# Mutations in a minibinder against an Acinetobacter TonB-dependent receptor

The target is a TonB-dependent receptor domain-containing protein from Acinetobacter.

Target sequence: EMSSDANASNVGTALDNIPEHAYSLSARYKFDPASKLGWYIGGGFRGETYKTMDKLDVHIPGYTVFDTEAGYDAEHWGAQLAIRNLFDKDYYAGALNENLVTLGNPRQINFTVKFNY

Starting binder sequence: GDDDDDDDDEPLTITITITTFRVDDIDFIRVRVEAEDERTGTVDVAEMTFEVDEDDDEEEEEIVELKLSPNVTVTVTITVTNGIVGFLIFVDIN

Here is the predicted structure of the unmutated complex.
Amino acid sequence: EMSSDANASNVGTALDNIPEHAYSLSARYKFDPASKLGWYIGGGFRGETYKTMDKLDVHIPGYTVFDTEAGYDAEHWGAQLAIRNLFDKDYYAGALNENLVTLGNPRQINFTVKFNY
Amino acid sequence: GDDDDDDDDEPLTITITITTFRVDDIDFIRVRVEAEDERTGTVDVAEMTFEVDEDDDEEEEEIVELKLSPNVTVTVTITVTNGIVGFLIFVDIN
């Protein structure tokens, strides 16, 4: 720890990893909008503009990834399948030092169920 | 008019997260299973990793048991064959 930062391990990294802009947009479509129950699908995108690492002479390109979901709500249970980073885009989340770049998360598939008991 | 309260009727949540990744030209699949009982706030988690061999049709199987309370047990069977993940969820409520 070199400075008075409350979380000293992040002082240089946090400043160097701040994107100029971060953005997201998502939406969900219910096949029967008059009902609380039934099928739905959804999706969206999220991303960041590029980052500049002043001390590392490194430019971290921006990215945009897409997420999607589909699910079903029943009276006493629900289920959802979600895919994050749908197209498995390789991207950089930041840099730890001049020789090590942090990769963004690959595609993940989430299956969730809820039950009333 | 309707005084029906918020939807608290789904207190048991089970989430399975499947991630693929590669290390040194070897493909892996990580499966994370999380169960939560919202009424008690109890959470249990299990995680496992499988090596993918595209030339091998043998099924790998792992069975995990997540205990949320004396009365609630979730058993998840995870199978991986040729990079394809299957799972079965069994909930035992006494």

All structures and binding outcomes here are computed predictions, and none is an experimental measurement.

## Thr75 to Ile

Binder Thr75, in strand 5, has no lasting contact with the target. With Ile there, the variant ranks about level with the parent sequence (the best design so far), which is kept. Ile75 makes no lasting contact either, yet the binder slides: its Leu12 backbone pairs with target Tyr117 instead of Phe115, and its Ile14 with target Phe115 instead of Val113. The contacts do not explain the shift.

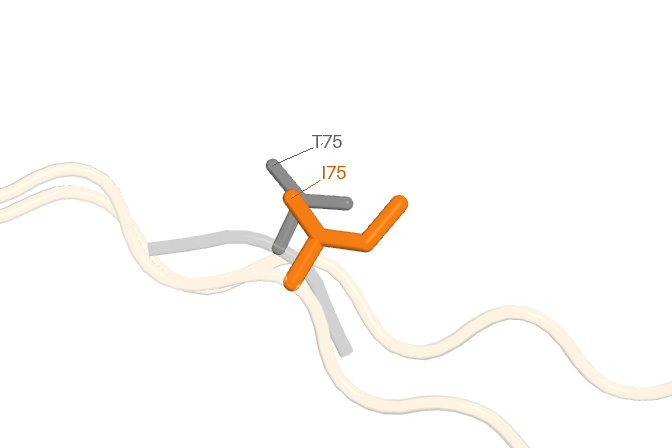
Thr75 to Ile, with the old side chain gray and the new one orange; target residues, blue in close-ups, are too distant to appear here. The close-ups each come from a single predicted structure, whose polar contacts are dashed; the text counts only contacts that most of the models share.

## Thr13 to Asp and Thr19 to Leu

In binder strand 1, Thr13 rests against target Lys114, while Thr19 touches and hydrogen-bonds to target Gln108. Mutating them to Asp and Leu makes predicted binding much weaker, and both mutations are dropped. Asp13 still meets Lys114, but Leu19 trades Gln108 for target Pro106. The lost hydrogen bond or the poor strand propensity of Asp could be responsible.

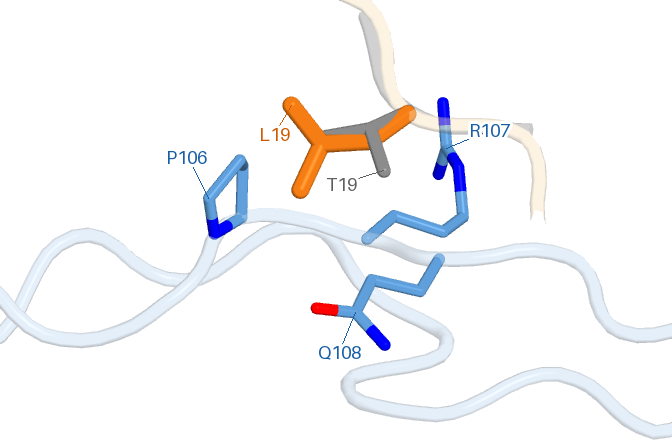
Thr19 to Leu, with target Pro106, Arg107 and Gln108.

## Pro11 to His and Arg39 to Gln

Binder Pro11 begins strand 1 against target Asn116 and Tyr117, which the binder's loop residue Arg39 only grazes. Substituting His and Gln leaves the ranking essentially unchanged, so the parent sequence stands. His11 hydrogen-bonds to Asn116 and binder Glu10 reaches Tyr117, while Gln39 has no stable contact and binder Ile14 loses target Phe115. Gains and losses may cancel.

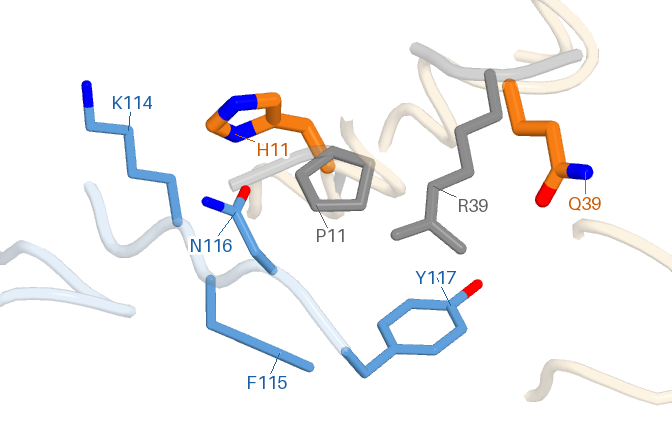
Pro11 to His and Arg39 to Gln, with target Lys114 through Tyr117.

## Ile14 to Trp

Binder Ile14, in strand 1, pairs its backbone with target Val113 and lies against both Val113 and Phe115. The Trp variant comes out far behind in the prediction and is discarded. It cannot be placed on the target with confidence, possibly because the indole is too bulky for the space that Ile fills.

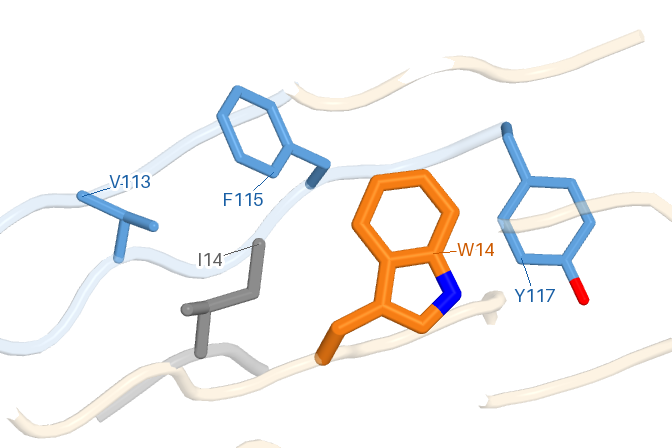
Ile14 to Trp, laid onto the parent's pose, with target Val113, Phe115 and Tyr117.

## Asp37 to Tyr and Arg39 to Asn

Binder Asp37, in strand 2, touches and hydrogen-bonds to target Tyr117, and binder Arg39 brushes target Asn116 and Tyr117. With Tyr and Asn in their places, the variant is a much poorer predicted binder and is set aside. No reliable binding arrangement emerges. Losing the Asp37 hydrogen bond is a plausible cause, although neither mutation is tested alone.

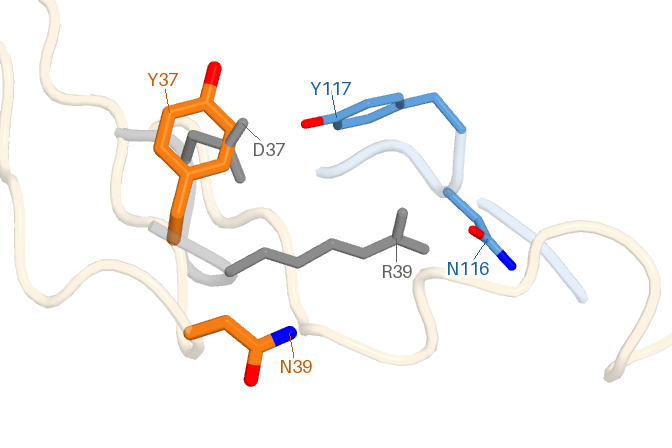
Asp37 to Tyr and Arg39 to Asn, laid onto the parent's pose, with target Asn116 and Tyr117.

## Ile89 to Glu

Binder Ile89, in strand 6, makes only glancing contact with target Phe111 and Val113. Predicted binding is about the same with Glu, which is not adopted. The binder takes a different pose, with Glu89 against target Phe115, so the tie says little about whether the original pose tolerates a charge here.

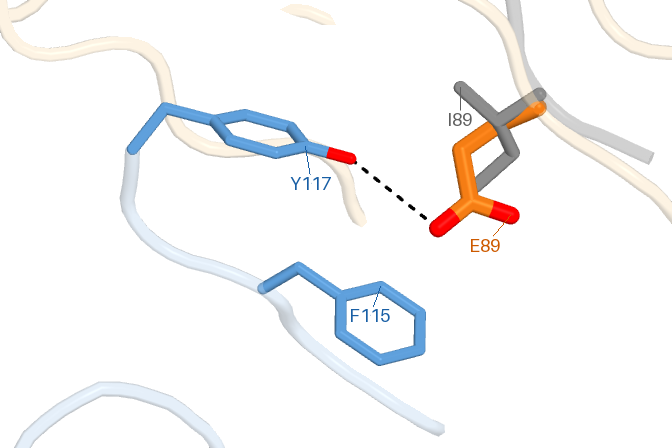
Ile89 to Glu, with the parent laid onto the new pose beside target Phe115 and Tyr117.

## Thr13 to Pro

Binder Thr13 contacts target Lys114 from between two residues that pair with the target's backbone. The Pro variant ranks far worse and is rejected. Pro13 only skims target Phe115 and Asn116, and the strand slips: binder Ile14 and Ile16 now pair with target Phe115 and Val113. Proline lacks an amide hydrogen and restricts the backbone, so it probably distorts the binding strand.

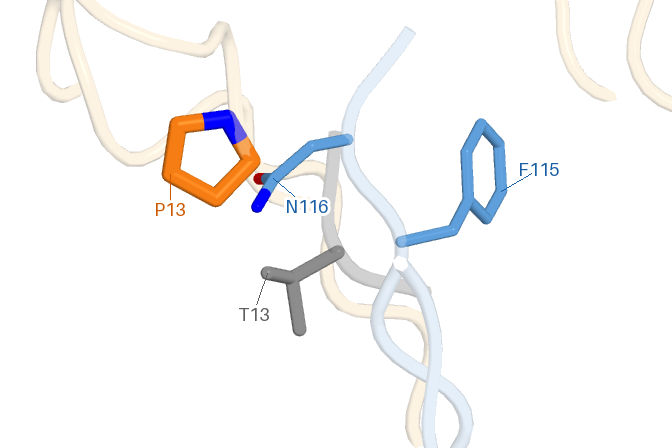
Thr13 to Pro, with the parent laid onto the new pose beside target Phe115 and Asn116.

## Ile18 to Val and Ile93 to Val

Binder Ile18, in strand 1, pairs with the backbone of target Ile109, and binder Ile93, in strand 6, leans on target Tyr117. Shortening both to Val gives a comparable predicted binder, and the parent sequence remains. In the resulting, different pose, Val18 pairs with target Phe111 and Val93 has no persistent contact. Backbone pairing can apparently form in more than one alignment.

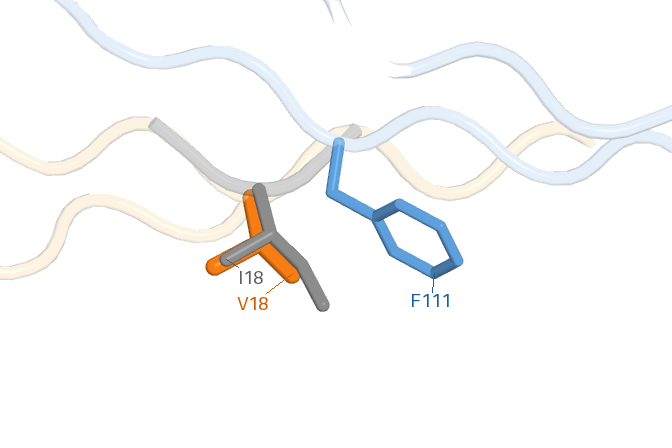
Ile18 to Val, with the parent laid onto the new pose beside target Phe111.

## Ile14 to Arg and Val72 to Ile

Binder Ile14 sits against target Val113 and Phe115, and binder Val72, in strand 5, against target Tyr117. Changing them to Arg and Ile weakens predicted binding, and neither is kept. The pose shifts so that Arg14 pairs with and lies along Phe115, Ile72 leaves Tyr117, and binder Leu12 meets target Trp77 and Lys114. A long, charged side chain may suit this hydrophobic patch poorly, though Ile72 could contribute.

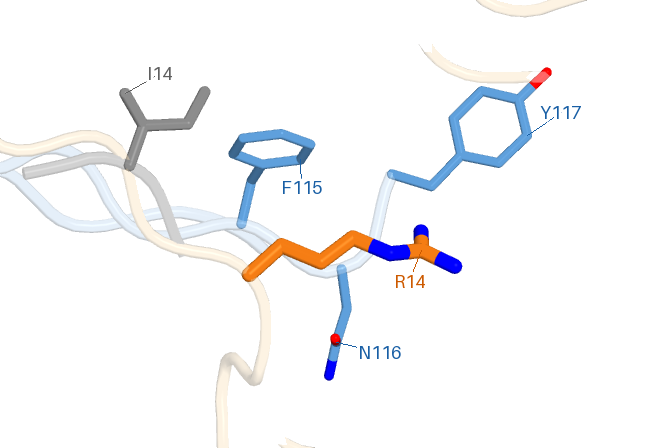
Ile14 to Arg, with the parent laid onto the new pose beside target Phe115, Asn116 and Tyr117.

## Pro11 to Gln and Asp92 to Asn

Binder Pro11 touches target Asn116 and Tyr117, whereas binder Asp92, in strand 6, has no regular target partner. The variant with Gln and Asn comes out ahead in the prediction and becomes the parent sequence. Gln11 lies against target Lys114, Asn92 still has no partner, and binder Ile14 loses contact with target Phe115. Removing proline may relax the start of the strand, but the earlier His11 variant also removes it without a gain. The benefit could therefore come from Gln specifically, from the loss of a negative charge at position 92, or from both.

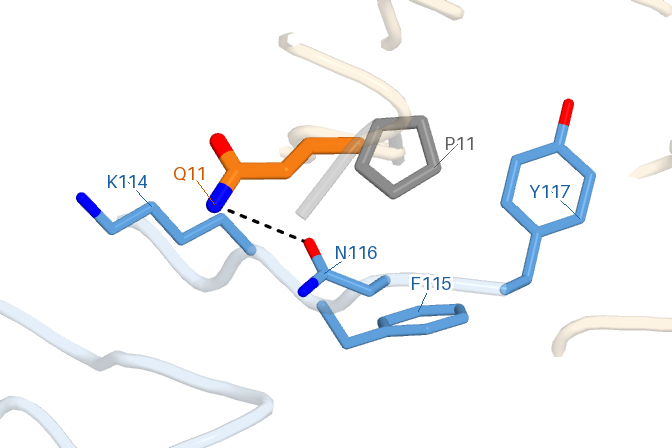
Pro11 to Gln, with target Lys114 through Tyr117.

## Thr20 to Pro

Binder Thr20, toward the far end of strand 1, lightly touches target Pro106 and Arg107. Predicted binding is stronger with Pro, and the mutation joins Gln11 and Asn92 in the parent sequence. Pro20 touches the same residues just as lightly, while binder Thr17 gains packing against target Asn110. Unlike position 13, this site lies beyond the paired stretch, where proline may steady the backbone without interrupting the pairing.

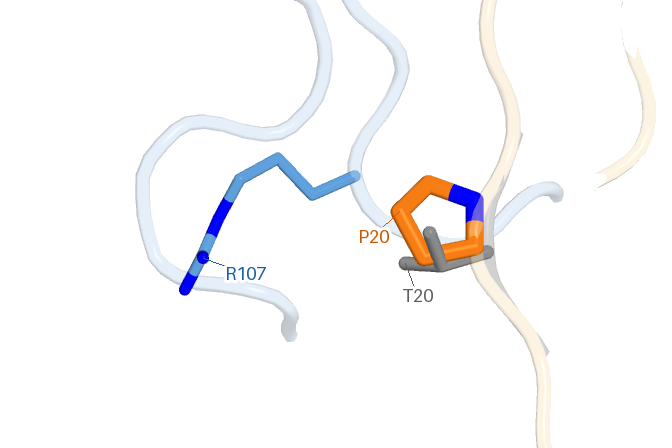
Thr20 to Pro, with target Arg107.

## Glu10 to Asp and Asp37 to Leu

The binder's loop residue Glu10 now pairs with the backbone of target Tyr117, which binder Asp37 also touches and hydrogen-bonds to. Introducing Asp10 and Leu37 makes no real difference to the ranking, and neither is carried forward. Asp10 keeps the backbone bond and adds packing against Tyr117, while Leu37 retains only its packing. The Asp37 hydrogen bond thus seems dispensable, at least alongside Asp10, suggesting that its loss alone does not explain the Tyr37 variant.

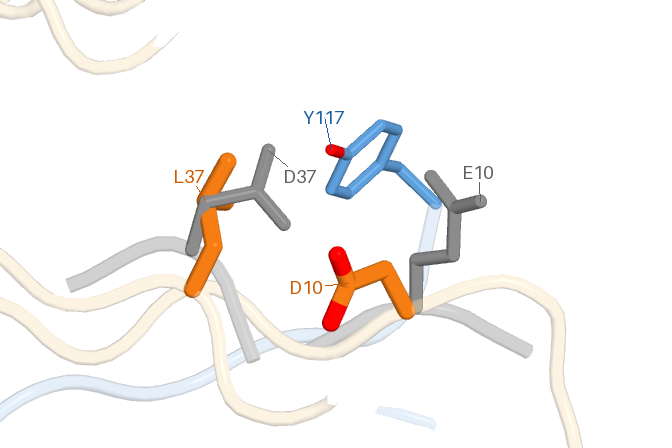
Glu10 to Asp and Asp37 to Leu, with target Tyr117.

## Glu34 to Arg

Binder Glu34, in strand 2, makes no sustained contact with the target. Reversing its charge with Arg puts the variant far behind in the prediction, so Glu stays. The pose changes although Arg34 also lacks sustained contact, and the contacts offer no explanation for the loss.

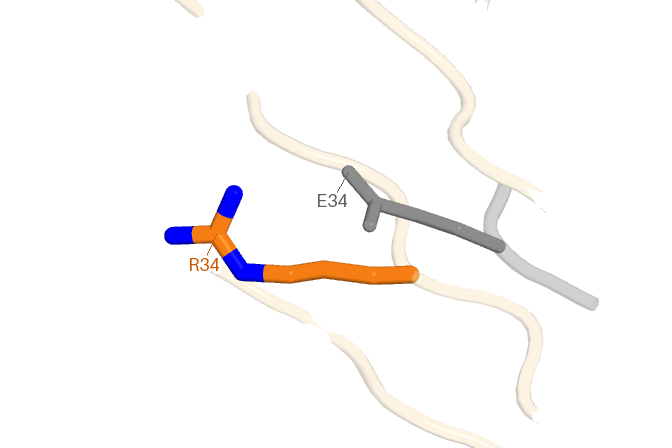
Glu34 to Arg, with the parent laid onto the new pose and no target residue near enough to draw.

## Glu10 to Asp and Glu60 to Gln

Binder Glu10 holds target Tyr117 through the backbone, and binder Glu60, in strand 4, has no consistent target contact. The variant with Asp and Gln roughly ties with the parent sequence and does not replace it. Asp10 preserves the backbone bond and also touches and hydrogen-bonds to target Asn116, while Gln60 stays unengaged. The extra polar contact may merely replace bonds to water.

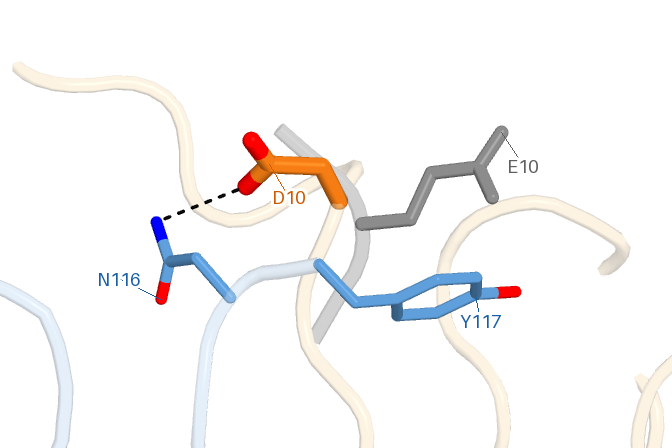
Glu10 to Asp, with target Asn116 and Tyr117.

## Lys67 to Arg

Binder Lys67, in strand 4, forms no stable contact with the target. Mutation to Arg leaves predicted binding much as it is, and Lys is retained. Arg67 keeps the positive charge and likewise finds no partner, which probably accounts for the tie.

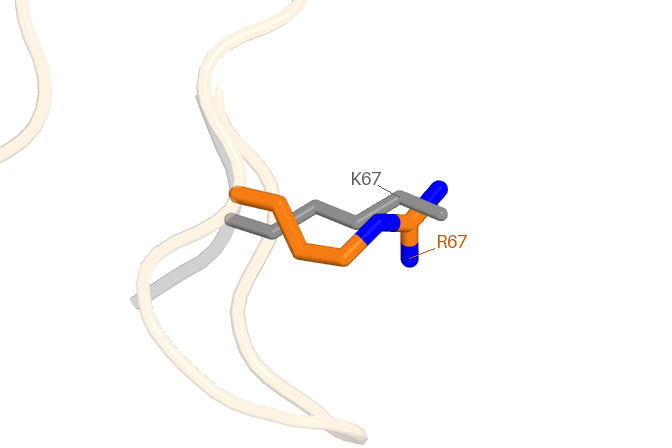
Lys67 to Arg, with no target residue near enough to draw.

## Phe21 to Tyr

Binder Phe21 lies in strand 1 past the paired stretch, without lasting target contact. The Tyr variant ranks about the same and is not taken forward. Its added hydroxyl appears to find nothing on the target to bond with.

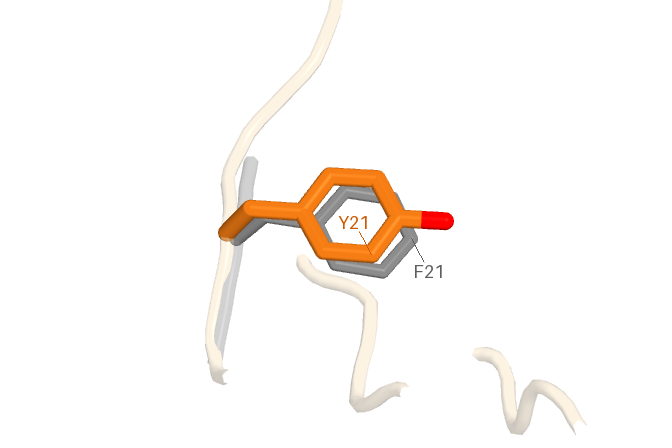
Phe21 to Tyr, with no target residue near enough to draw.

## Leu12 to Met

Binder Leu12, in strand 1, pairs with the backbone of target Phe115 and nestles against both Phe115 and Tyr117. Met yields a similar predicted binder, leaving the parent sequence in place. Met12 reproduces these contacts, although binder Thr17 loses its packing against target Asn110. Another hydrophobic side chain of similar size seems to serve equally well.

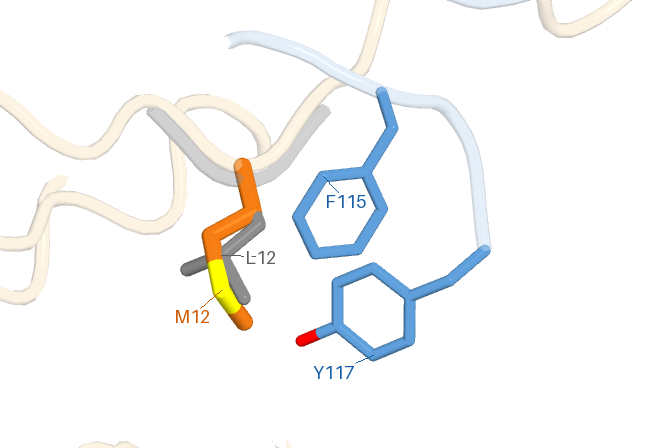
Leu12 to Met, with target Phe115 and Tyr117.

## The final design and what the predictions favor

The best design carries Pro11 to Gln, Thr20 to Pro and Asp92 to Asn. It ranks better than the starting binder, and its interface is predicted with confidence.

Final binder sequence: GDDDDDDDDEQLTITITITPFRVDDIDFIRVRVEAEDERTGTVDVAEMTFEVDEDDDEEEEEIVELKLSPNVTVTVTITVTNGIVGFLIFVNIN

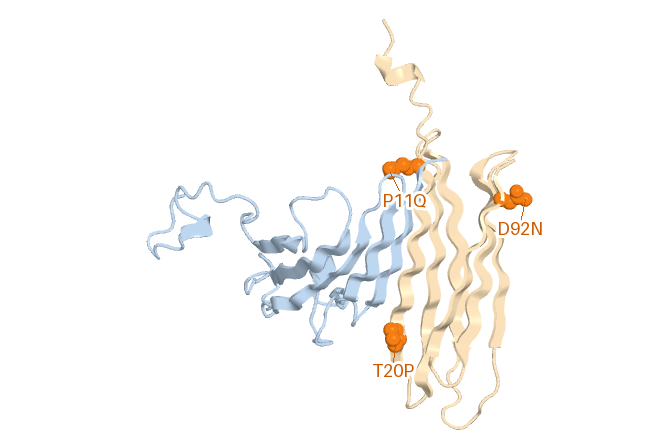
The final complex, with the target pale blue, the binder pale orange and the mutated side chains as orange spheres.

The predictions favor a binder strand running antiparallel to the target's last strand, with the backbones of binder Glu10, Leu12, Ile14, Ile16 and Ile18 bonded to target Tyr117, Phe115, Val113, Phe111 and Ile109, respectively. Medium-sized hydrophobic side chains suit binder positions 12 (Leu or Met) and 14 (Ile). On the strand's other face, small polar residues meet polar partners: binder Thr15, Thr17 and Thr19 hydrogen-bond to target Thr112, Asn110 and Gln108. Other binder strands cover the target's aromatic residues, with Phe87 on target Phe111, Val91 on target Phe115, and Asp37, Val72 and Ile93 around target Tyr117.

In the binder, the predictions also favor Gln11 together with Asn92, and proline at position 20, just outside the paired stretch. They disfavor proline within that stretch at position 13, Trp at 14 and Arg at 34. Asp13 with Leu19, Arg14 with Ile72, and Tyr37 with Asn39 are also disfavored, though the evidence applies only to each pair.